# A nanobody against a MazG-like protein, side chain by side chain

Our target is a MazG-like nucleotide pyrophosphohydrolase family protein from Hyphomicrobiales, or possibly one domain of it.

Here is its sequence: MSLRLPQRFAKICDLDPVEQALEYEVLAEKASTLGRLQGKLERALVRLAEFEQAGGGAAERRERLVEEAGEALWYVAIQRDLCGLRVDAVFYRTFQVPRAVINRMGPARRGAP

The site has two parts: a helical stretch from Glu42 to Gln53, and a region from Ala89 to Ile102, where a short loop runs between helices.

Our binder is a 120-residue nanobody, which starts as: EVQLVESGGGVVQPGGSLRLSCAASGFTGALNFMWWYRQAAGIERELIARILLSGSTYYVDSVKGRFTISRDNSENTMYLQMNSLRAEDTGLYYCAKIYLDDDGKYKFIWGQGTLVTVSS

Folding the sequences together gives this model.
Amino acid sequence: MSLRLPQRFAKICDLDPVEQALEYEVLAEKASTLGRLQGKLERALVRLAEFEQAGGGAAERRERLVEEAGEALWYVAIQRDLCGLRVDAVFYRTFQVPRAVINRMGPARRGAP
Amino acid sequence: EVQLVESGGGVVQPGGSLRLSCAASGFTGALNFMWWYRQAAGIERELIARILLSGSTYYVDSVKGRFTISRDNSENTMYLQMNSLRAEDTGLYYCAKIYLDDDGKYKFIWGQGTLVTVSS
């Protein structure tokens, strides 16, 4: 399984071989980081799903789980933009991101109960 | 309607191997939010392995190094290769699929399970 490289790779073929190798190294690093961040998002969504499957519980705990997933989504959105990708309806469907999490995209409150 | 069918369970001696399959139907998209649980007699189901869309894997400590999760999106099938089996691995093995319902709430769908018995 591998990530699809951004469409901008078409311009790399115009570079000399050394410059071309450096550009591919940068693109590979961006793709690796994106994969790690998407994994973090998916794990945060798993925790929320498991909480809901157990019948839920305290509303405060649900809110914290949504905030954590929203933060993870925020980092993914930043990294996808750096990779020339968008966070759009196709992405949300693929990762099964709830609307509540989309609405909380941004930094989580640190240390709050 | 999403349906999951596990297969590949059976009786095996300690040290043996089995490969479980989870065939999924009735959904569109990649095999994400699908992973393996097991249930021993008198114990609640426990997550034992999962694979993320990114390819990253998780294994519970008791199976690390012995079990390998994988998936084949072209066949809508997830696998669990189980090596070096021990008596404590005996149990009913389930795959689960998690999806969003129309209200934006996560729902779990379980297969019927496939029995693995490790005995001499």
């Amino acid at each position: 399984m591998s990530l699809r490289l951004p469409q901008r790779f078409a311009k790399i073929c115009d570079l000399d071989p050394v410059e071309q190798a450096l550009e591919y190294e940068v693109l590979a690093e961006k793709a690796s980081t994106l994969g790690r961040l998407q994994g973090k998002l998916e794990r945060a969504l798993v925790r929320l799903a498991e909480f809901e499957q157990a019948g839920g519980g305290a509303a405060e705990r649900r809110e914290r789980l949504v905030e954590e997933a929203g933060e993870a989504l925020w980092y993914v959105a930043i990294q996808r933009d750096l990779c020339g990708l968008r966070v759009d309806a196709v992405f949300y469907r693929t990762f099964q991101v709830p609307r509540a999490v989309i609405n909380r995209m941004g930094p989580a409150r640190r240390g709050a109960p | 309607e999403v349906q999951l069918v596990e297969s590949g369970g059976g009786v095996v001696q300690p040290g043996g191997s089995l490969r479980l399959s989870c065939a999924a139907s009735g959904f569109t998209g990649a095999l994400n939010f699908m992973w393996w649980y097991r249930q021993a007699a008198g114990i609640e189901r426990e997550l034992i392995a999962r694979i993320l869309l990114s390819g990253s894997t998780y294994y519970v400590d008791s199976v690390k190094g012995r079990f390998t999760i994988s998936r084949d999106n072209s066949e809508n099938t997830m696998y669990l290769q189980m090596n070096s089996l021990r008596a404590e691995d005996t149990g009913l093995y389930y795959c689960a699929k998690i999806y969003l319902d129309d209200d934006g709430k996560y729902k779990f769908i379980w297969g019927q399970g496939t029995l693995v018995t490790v005995s001499s």

Every structure and binding effect here is computed, so please take none as an experimental finding. Each trial alters the best design so far, which we call the baseline.

## The three binding loops

Trial 1 makes F33V in CDR1 and F108T in CDR3, and in the prediction they seem to hurt. Both trade aromatic rings for small branched side chains. Neither this variant nor the start can be placed reliably on the target, so contacts offer no explanation.

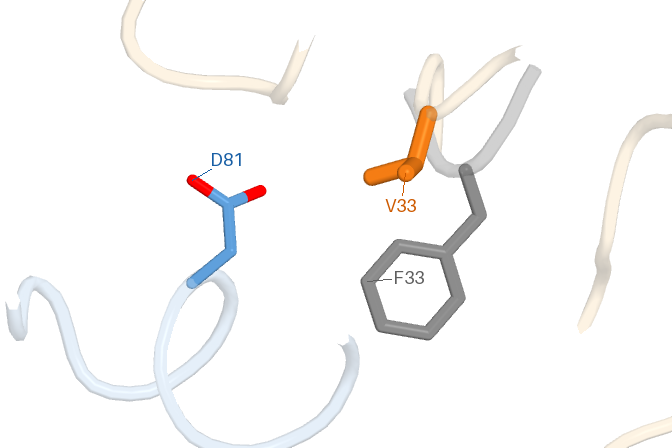
F33V near target Asp81, with the old binder laid onto the new pose, the old side chain gray, the new one orange and the target blue. Each close-up shows one of several predicted models, with close polar atoms joined by dashes; only those that persist from model to model count as bonds in the text.

Trial 2, R50D in CDR2 with I98N in CDR3, is predicted to give a poorer binder than the baseline. We reverse a charge and make a hydrophobic position polar, again with no dependable pose to interpret.

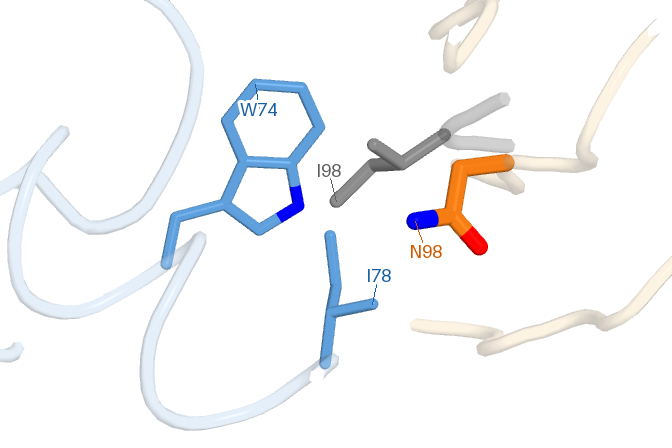
I98N near target Trp74 and Ile78, with the old binder overlaid on the new pose.

In trial 3, with S54Y in CDR2 and L100Q in CDR3, predicted affinity decreases. One loop gains a ring and the other an amide, but the binder's placement remains uncertain.

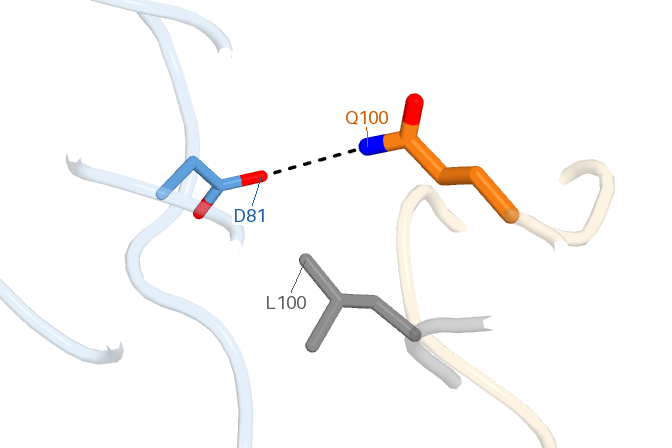
L100Q near target Asp81, with the old binder overlaid on the new pose.

With F108L alone, in trial 4, modelled binding weakens. Leucine is still hydrophobic, so the ring's shape may matter, though no trustworthy structure shows how.

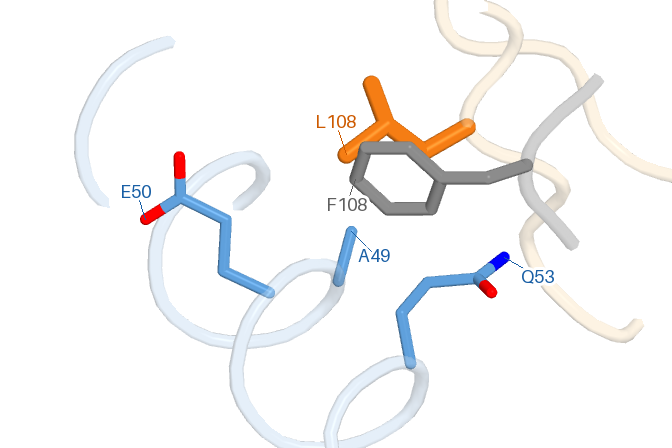
F108L beside target Ala49, Glu50 and Gln53.

For trial 5, R50T, expected affinity is diminished. A long, positive side chain becomes short and neutral, with no settled pose to explain the cost. Our baseline is still the start.

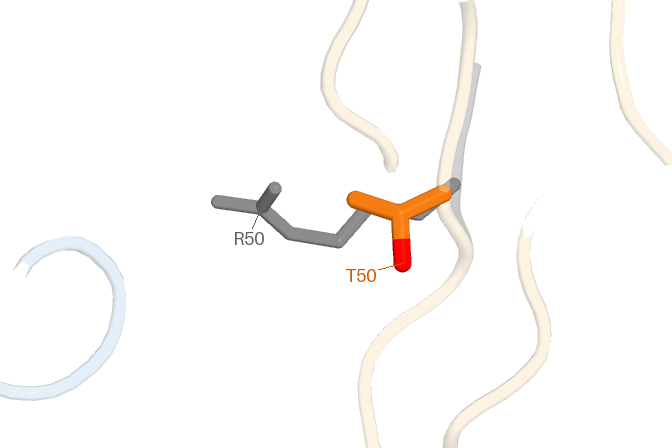
R50T, with the old binder overlaid on the new pose and no target residue close enough to draw.

## Around target Glu42 and Gln96

Trial 6 pairs L53N in CDR2 with Y99I in CDR3, and the model suggests affinity is higher than before. We now have a credible pose, in which binder Asn53 grazes target Glu42 and binder Ile99 just reaches target Gln96. Such light contacts hardly explain the gain, and we can't credit either change alone. Both enter the baseline.

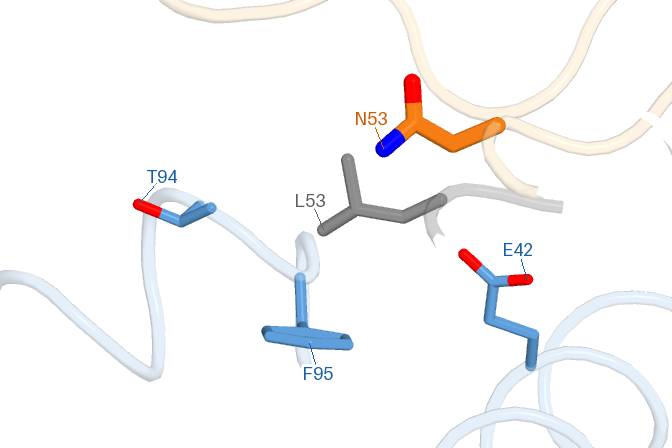
L53N beside target Glu42, Thr94 and Phe95.

Trial 7's changes, F33K and Y106L, seem to hurt predicted binding badly. In the baseline, binder Phe33 rests against target Glu42, Leu45 and Val46. CDR3's Tyr106 lies against target Leu48, Ala49, Gln96 and Pro98, and hydrogen-bonds to the Gln96 backbone. The variant has no reliable pose. Putting charge on a largely hydrophobic patch could be responsible, as could losing the tyrosine.

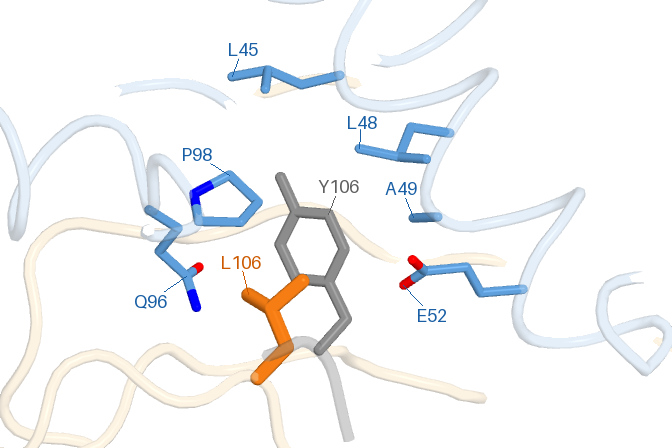
Y106L laid onto the earlier pose, near target Leu48, Ala49, Gln96 and Pro98.

Trial 8, F33P, is predicted to give a far better binder. Proline keeps only the contact with target Val46, but the rest of CDR1 gains: binder Phe27 meets target Gln96, and binder Ala30 settles against target Thr94 with a backbone-to-backbone hydrogen bond. Binder Tyr106 loses its packing against target Gln96. Proline restricts the backbone, so it plausibly shapes the loop to fit. We carry it forward.

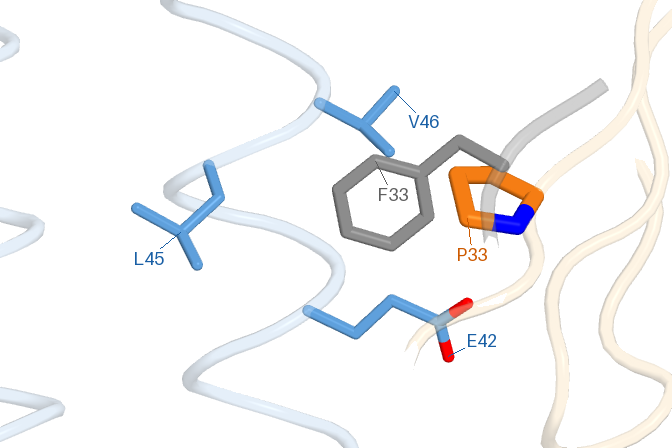
F33P beside target Glu42, Leu45 and Val46.

## The helix face around target Val46 and Glu50

In trial 9, with W35L in CDR1 and L52V in CDR2, computed affinity falls sharply. Binder Trp35 covers target Val46 and Glu50 and hydrogen-bonds to that glutamate, while leucine makes no lasting contact. Binder Leu52 touches target Glu42, Arg43 and Val46, while valine reaches only Glu42.

CDR1 loses other contacts too, including the backbone bond to target Thr94. New hydrogen bonds from binder Ser54 and Ser56 to target Glu42 and Arg43 apparently can't compensate.

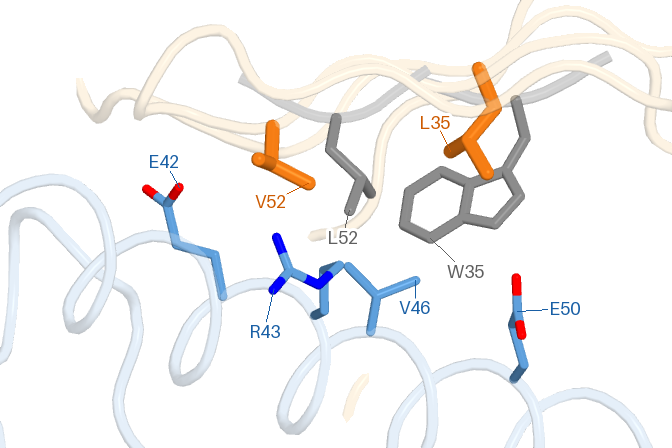
L52V and W35L beside target Glu42, Arg43, Val46 and Glu50.

With A30L and W35V, in trial 10, modelled binding weakens greatly and the pose becomes uncertain. Binder Ala30 sits against target Thr94 and Phe95, where leucine may be too bulky. Valine at binder position 35 lacks tryptophan's reach and hydrogen-bond donor. Either could matter.

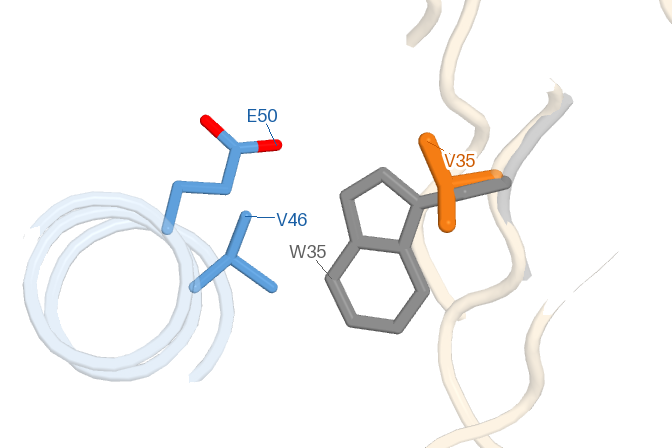
W35V laid onto the earlier pose, near target Val46 and Glu50.

Trial 11 repeats F108L on the present baseline, and expected affinity is greatly diminished. Binder Phe108 lies against target Ala49 and Gln53, whereas the leucine variant has no convincing placement. This is a single change, so the cost belongs to this position, perhaps because a flat ring covers the helix better.

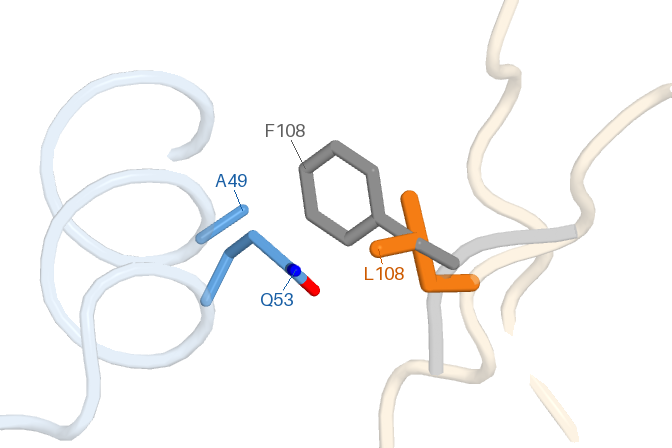
F108L laid onto the earlier pose, near target Ala49 and Gln53.

For trial 12, the model suggests that R50P with Y106W leaves affinity far lower. Binder Arg50 leans on target Val46 and forms a salt bridge with target Glu50, a bond proline cannot make. Tryptophan lacks the hydroxyl of binder Tyr106 and may crowd target Ala49 and Pro98. Without a dependable new pose, these remain inferences.

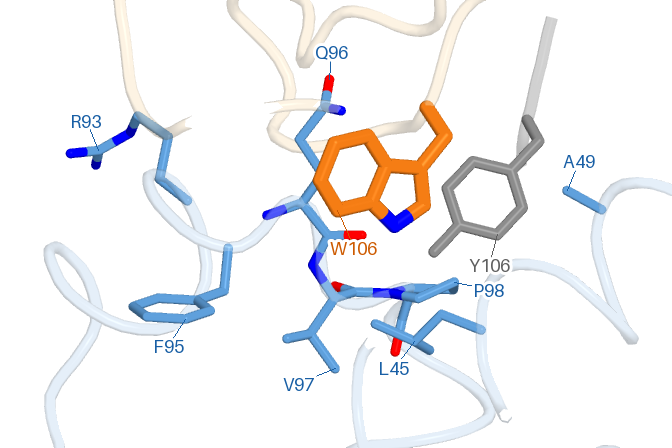
Y106W laid onto the earlier pose, near target Ala49, Gln96 and Pro98.

Trial 13's changes, R50K and F108G, seem very damaging to predicted binding, and the pose is again unresolved. Lysine keeps the positive charge that suits target Glu50, but glycine removes the side chain facing target Ala49 and Gln53. Given trial 11, losing that ring could be enough, so we can't judge lysine separately.

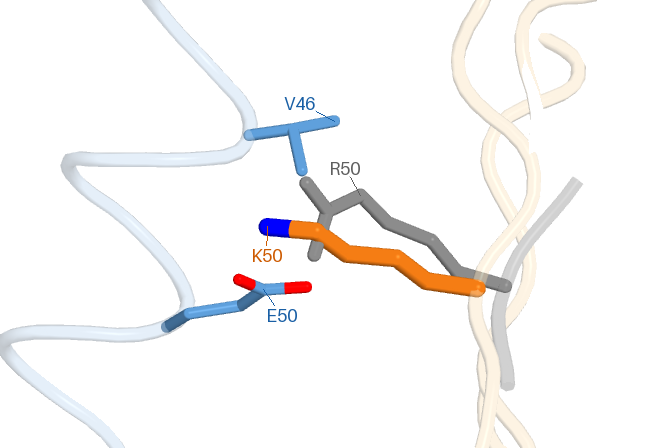
R50K laid onto the earlier pose, near target Val46 and Glu50.

## Around target Arg43, Arg99 and Glu50

Trial 14, S54D in CDR2 with G104W in CDR3, is predicted to give a better binder. Binder Ser54 only brushes target Glu42, while aspartate forms a salt bridge with target Arg43. Binder Gly104 skims target Pro98 and Arg99, while tryptophan spreads across target Tyr92, Arg93, Arg99 and Ile102, with a backbone-to-backbone hydrogen bond to Arg99. Binder Tyr106 also regains its packing against target Gln96. Charge pairing and added buried surface may both contribute, and both changes join the baseline.

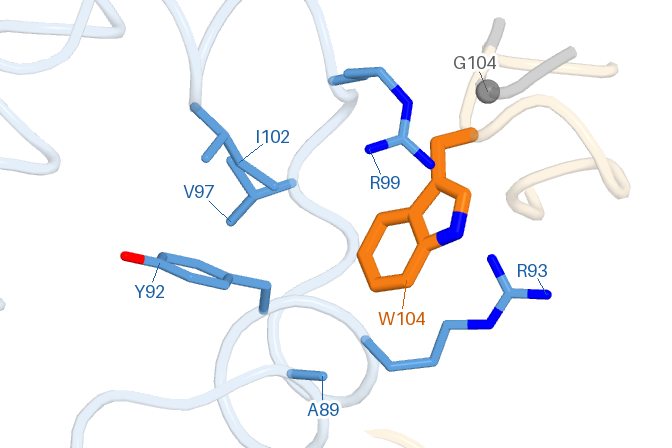
G104W among target Tyr92, Arg93, Arg99 and Ile102.

In trial 15, with L52F and W104E, predicted affinity decreases. Binder Phe52 touches the same residues as leucine. Binder Glu104 still touches target Arg99 and bonds to its backbone, but loses tryptophan's other partners. Among other shifts, binder Lys105 approaches the like charge of target Arg62, and binder Leu100 leaves target Val97. Reduced CDR3 packing is a plausible cause.

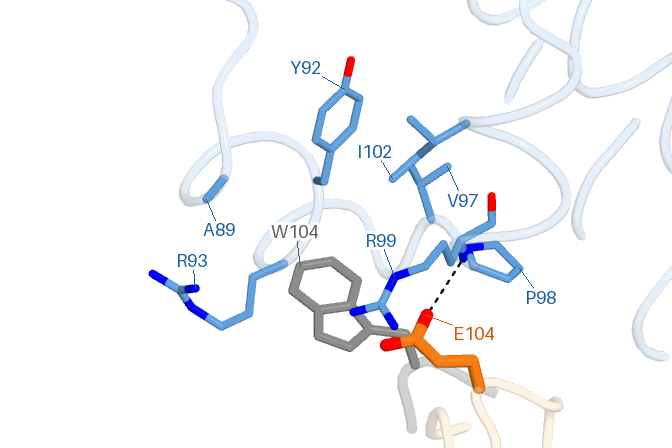
W104E among target Tyr92, Arg93, Arg99 and Ile102.

With N32H and W104E, in trial 16, modelled binding weakens. CDR1's Asn32 scarcely reaches target Glu42, whereas histidine contacts target Gln96 and hydrogen-bonds to it. Binder Glu104, however, holds only a hydrogen bond to the target's Arg99 backbone. Neither trial isolates W104E, but together they suggest that this patch prefers a broad ring to an acid, despite its arginines.

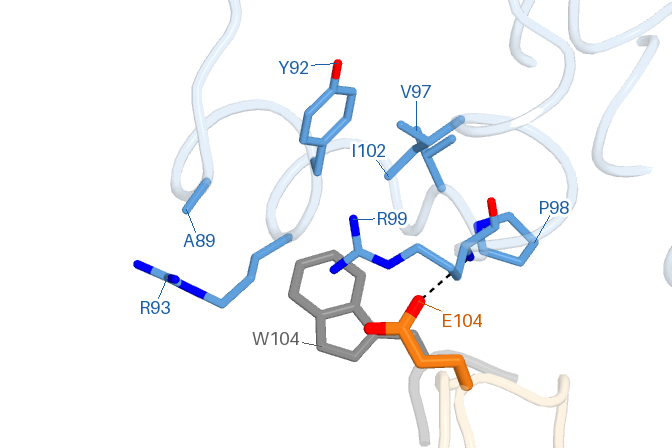
W104E in trial 16, with target Tyr92, Arg93, Arg99 and Ile102.

For trial 17, R50E with F108R, expected affinity is greatly diminished, and no reliable pose remains. In the baseline arrangement, the new glutamate would face target Glu50, turning a salt bridge into likely repulsion. Arginine would meanwhile replace the ring on target Ala49 and Gln53 with a flexible, charged chain.

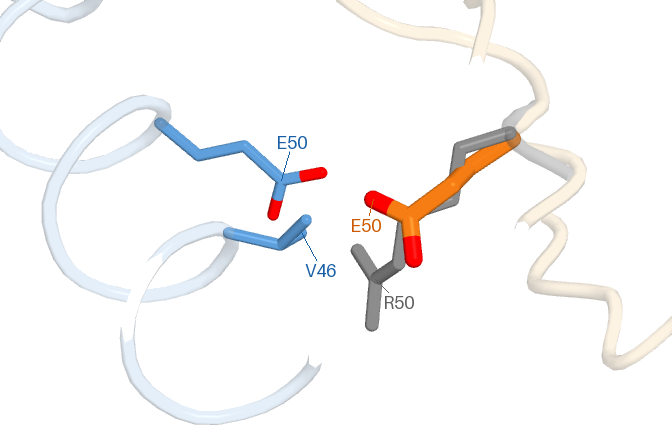
R50E laid onto the earlier pose, near target Val46 and Glu50.

## The whole interface

The best design is trial 14's, which carries F33P, L53N, S54D, Y99I and G104W. It is predicted to bind far better than the start, with a confidently modelled interface.

Its sequence is: EVQLVESGGGVVQPGGSLRLSCAASGFTGALNPMWWYRQAAGIERELIARILNDGSTYYVDSVKGRFTISRDNSENTMYLQMNSLRAEDTGLYYCAKIILDDDWKYKFIWGQGTLVTVSS

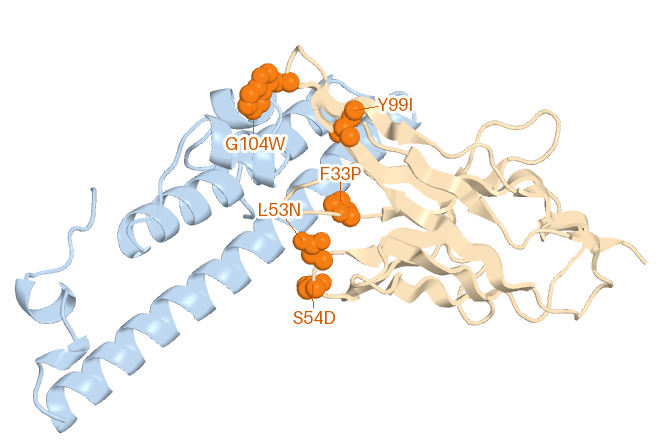
The final complex, with the target pale blue, the binder pale orange and side chains that differ from the start as orange spheres.

So what does this target want? Along its Glu42 to Gln53 helix, the predictions favor broad hydrophobic cover: binder Trp35 and Leu52 over target Val46, binder Ile98 and Phe108 over target Ala49, and framework Tyr37 and Trp110 against target Gln53. Complementary charges sit alongside, binder Arg50 with target Glu50 and binder Asp54 with target Arg43.

In CDR1, they favor Pro33, with a small Ala30 against target Thr94. In CDR3, they favor Leu100 and Tyr106 on the target's loop, and a large aromatic at binder position 104 reaching toward target Tyr92 and Ile102.

They disfavor shrinking binder Trp35, replacing Arg50 or Tyr106, and putting lysine at 33 or glutamate at 104, although most of that evidence comes from paired changes. The clearest single warning is binder Phe108, where even leucine is predicted to weaken binding.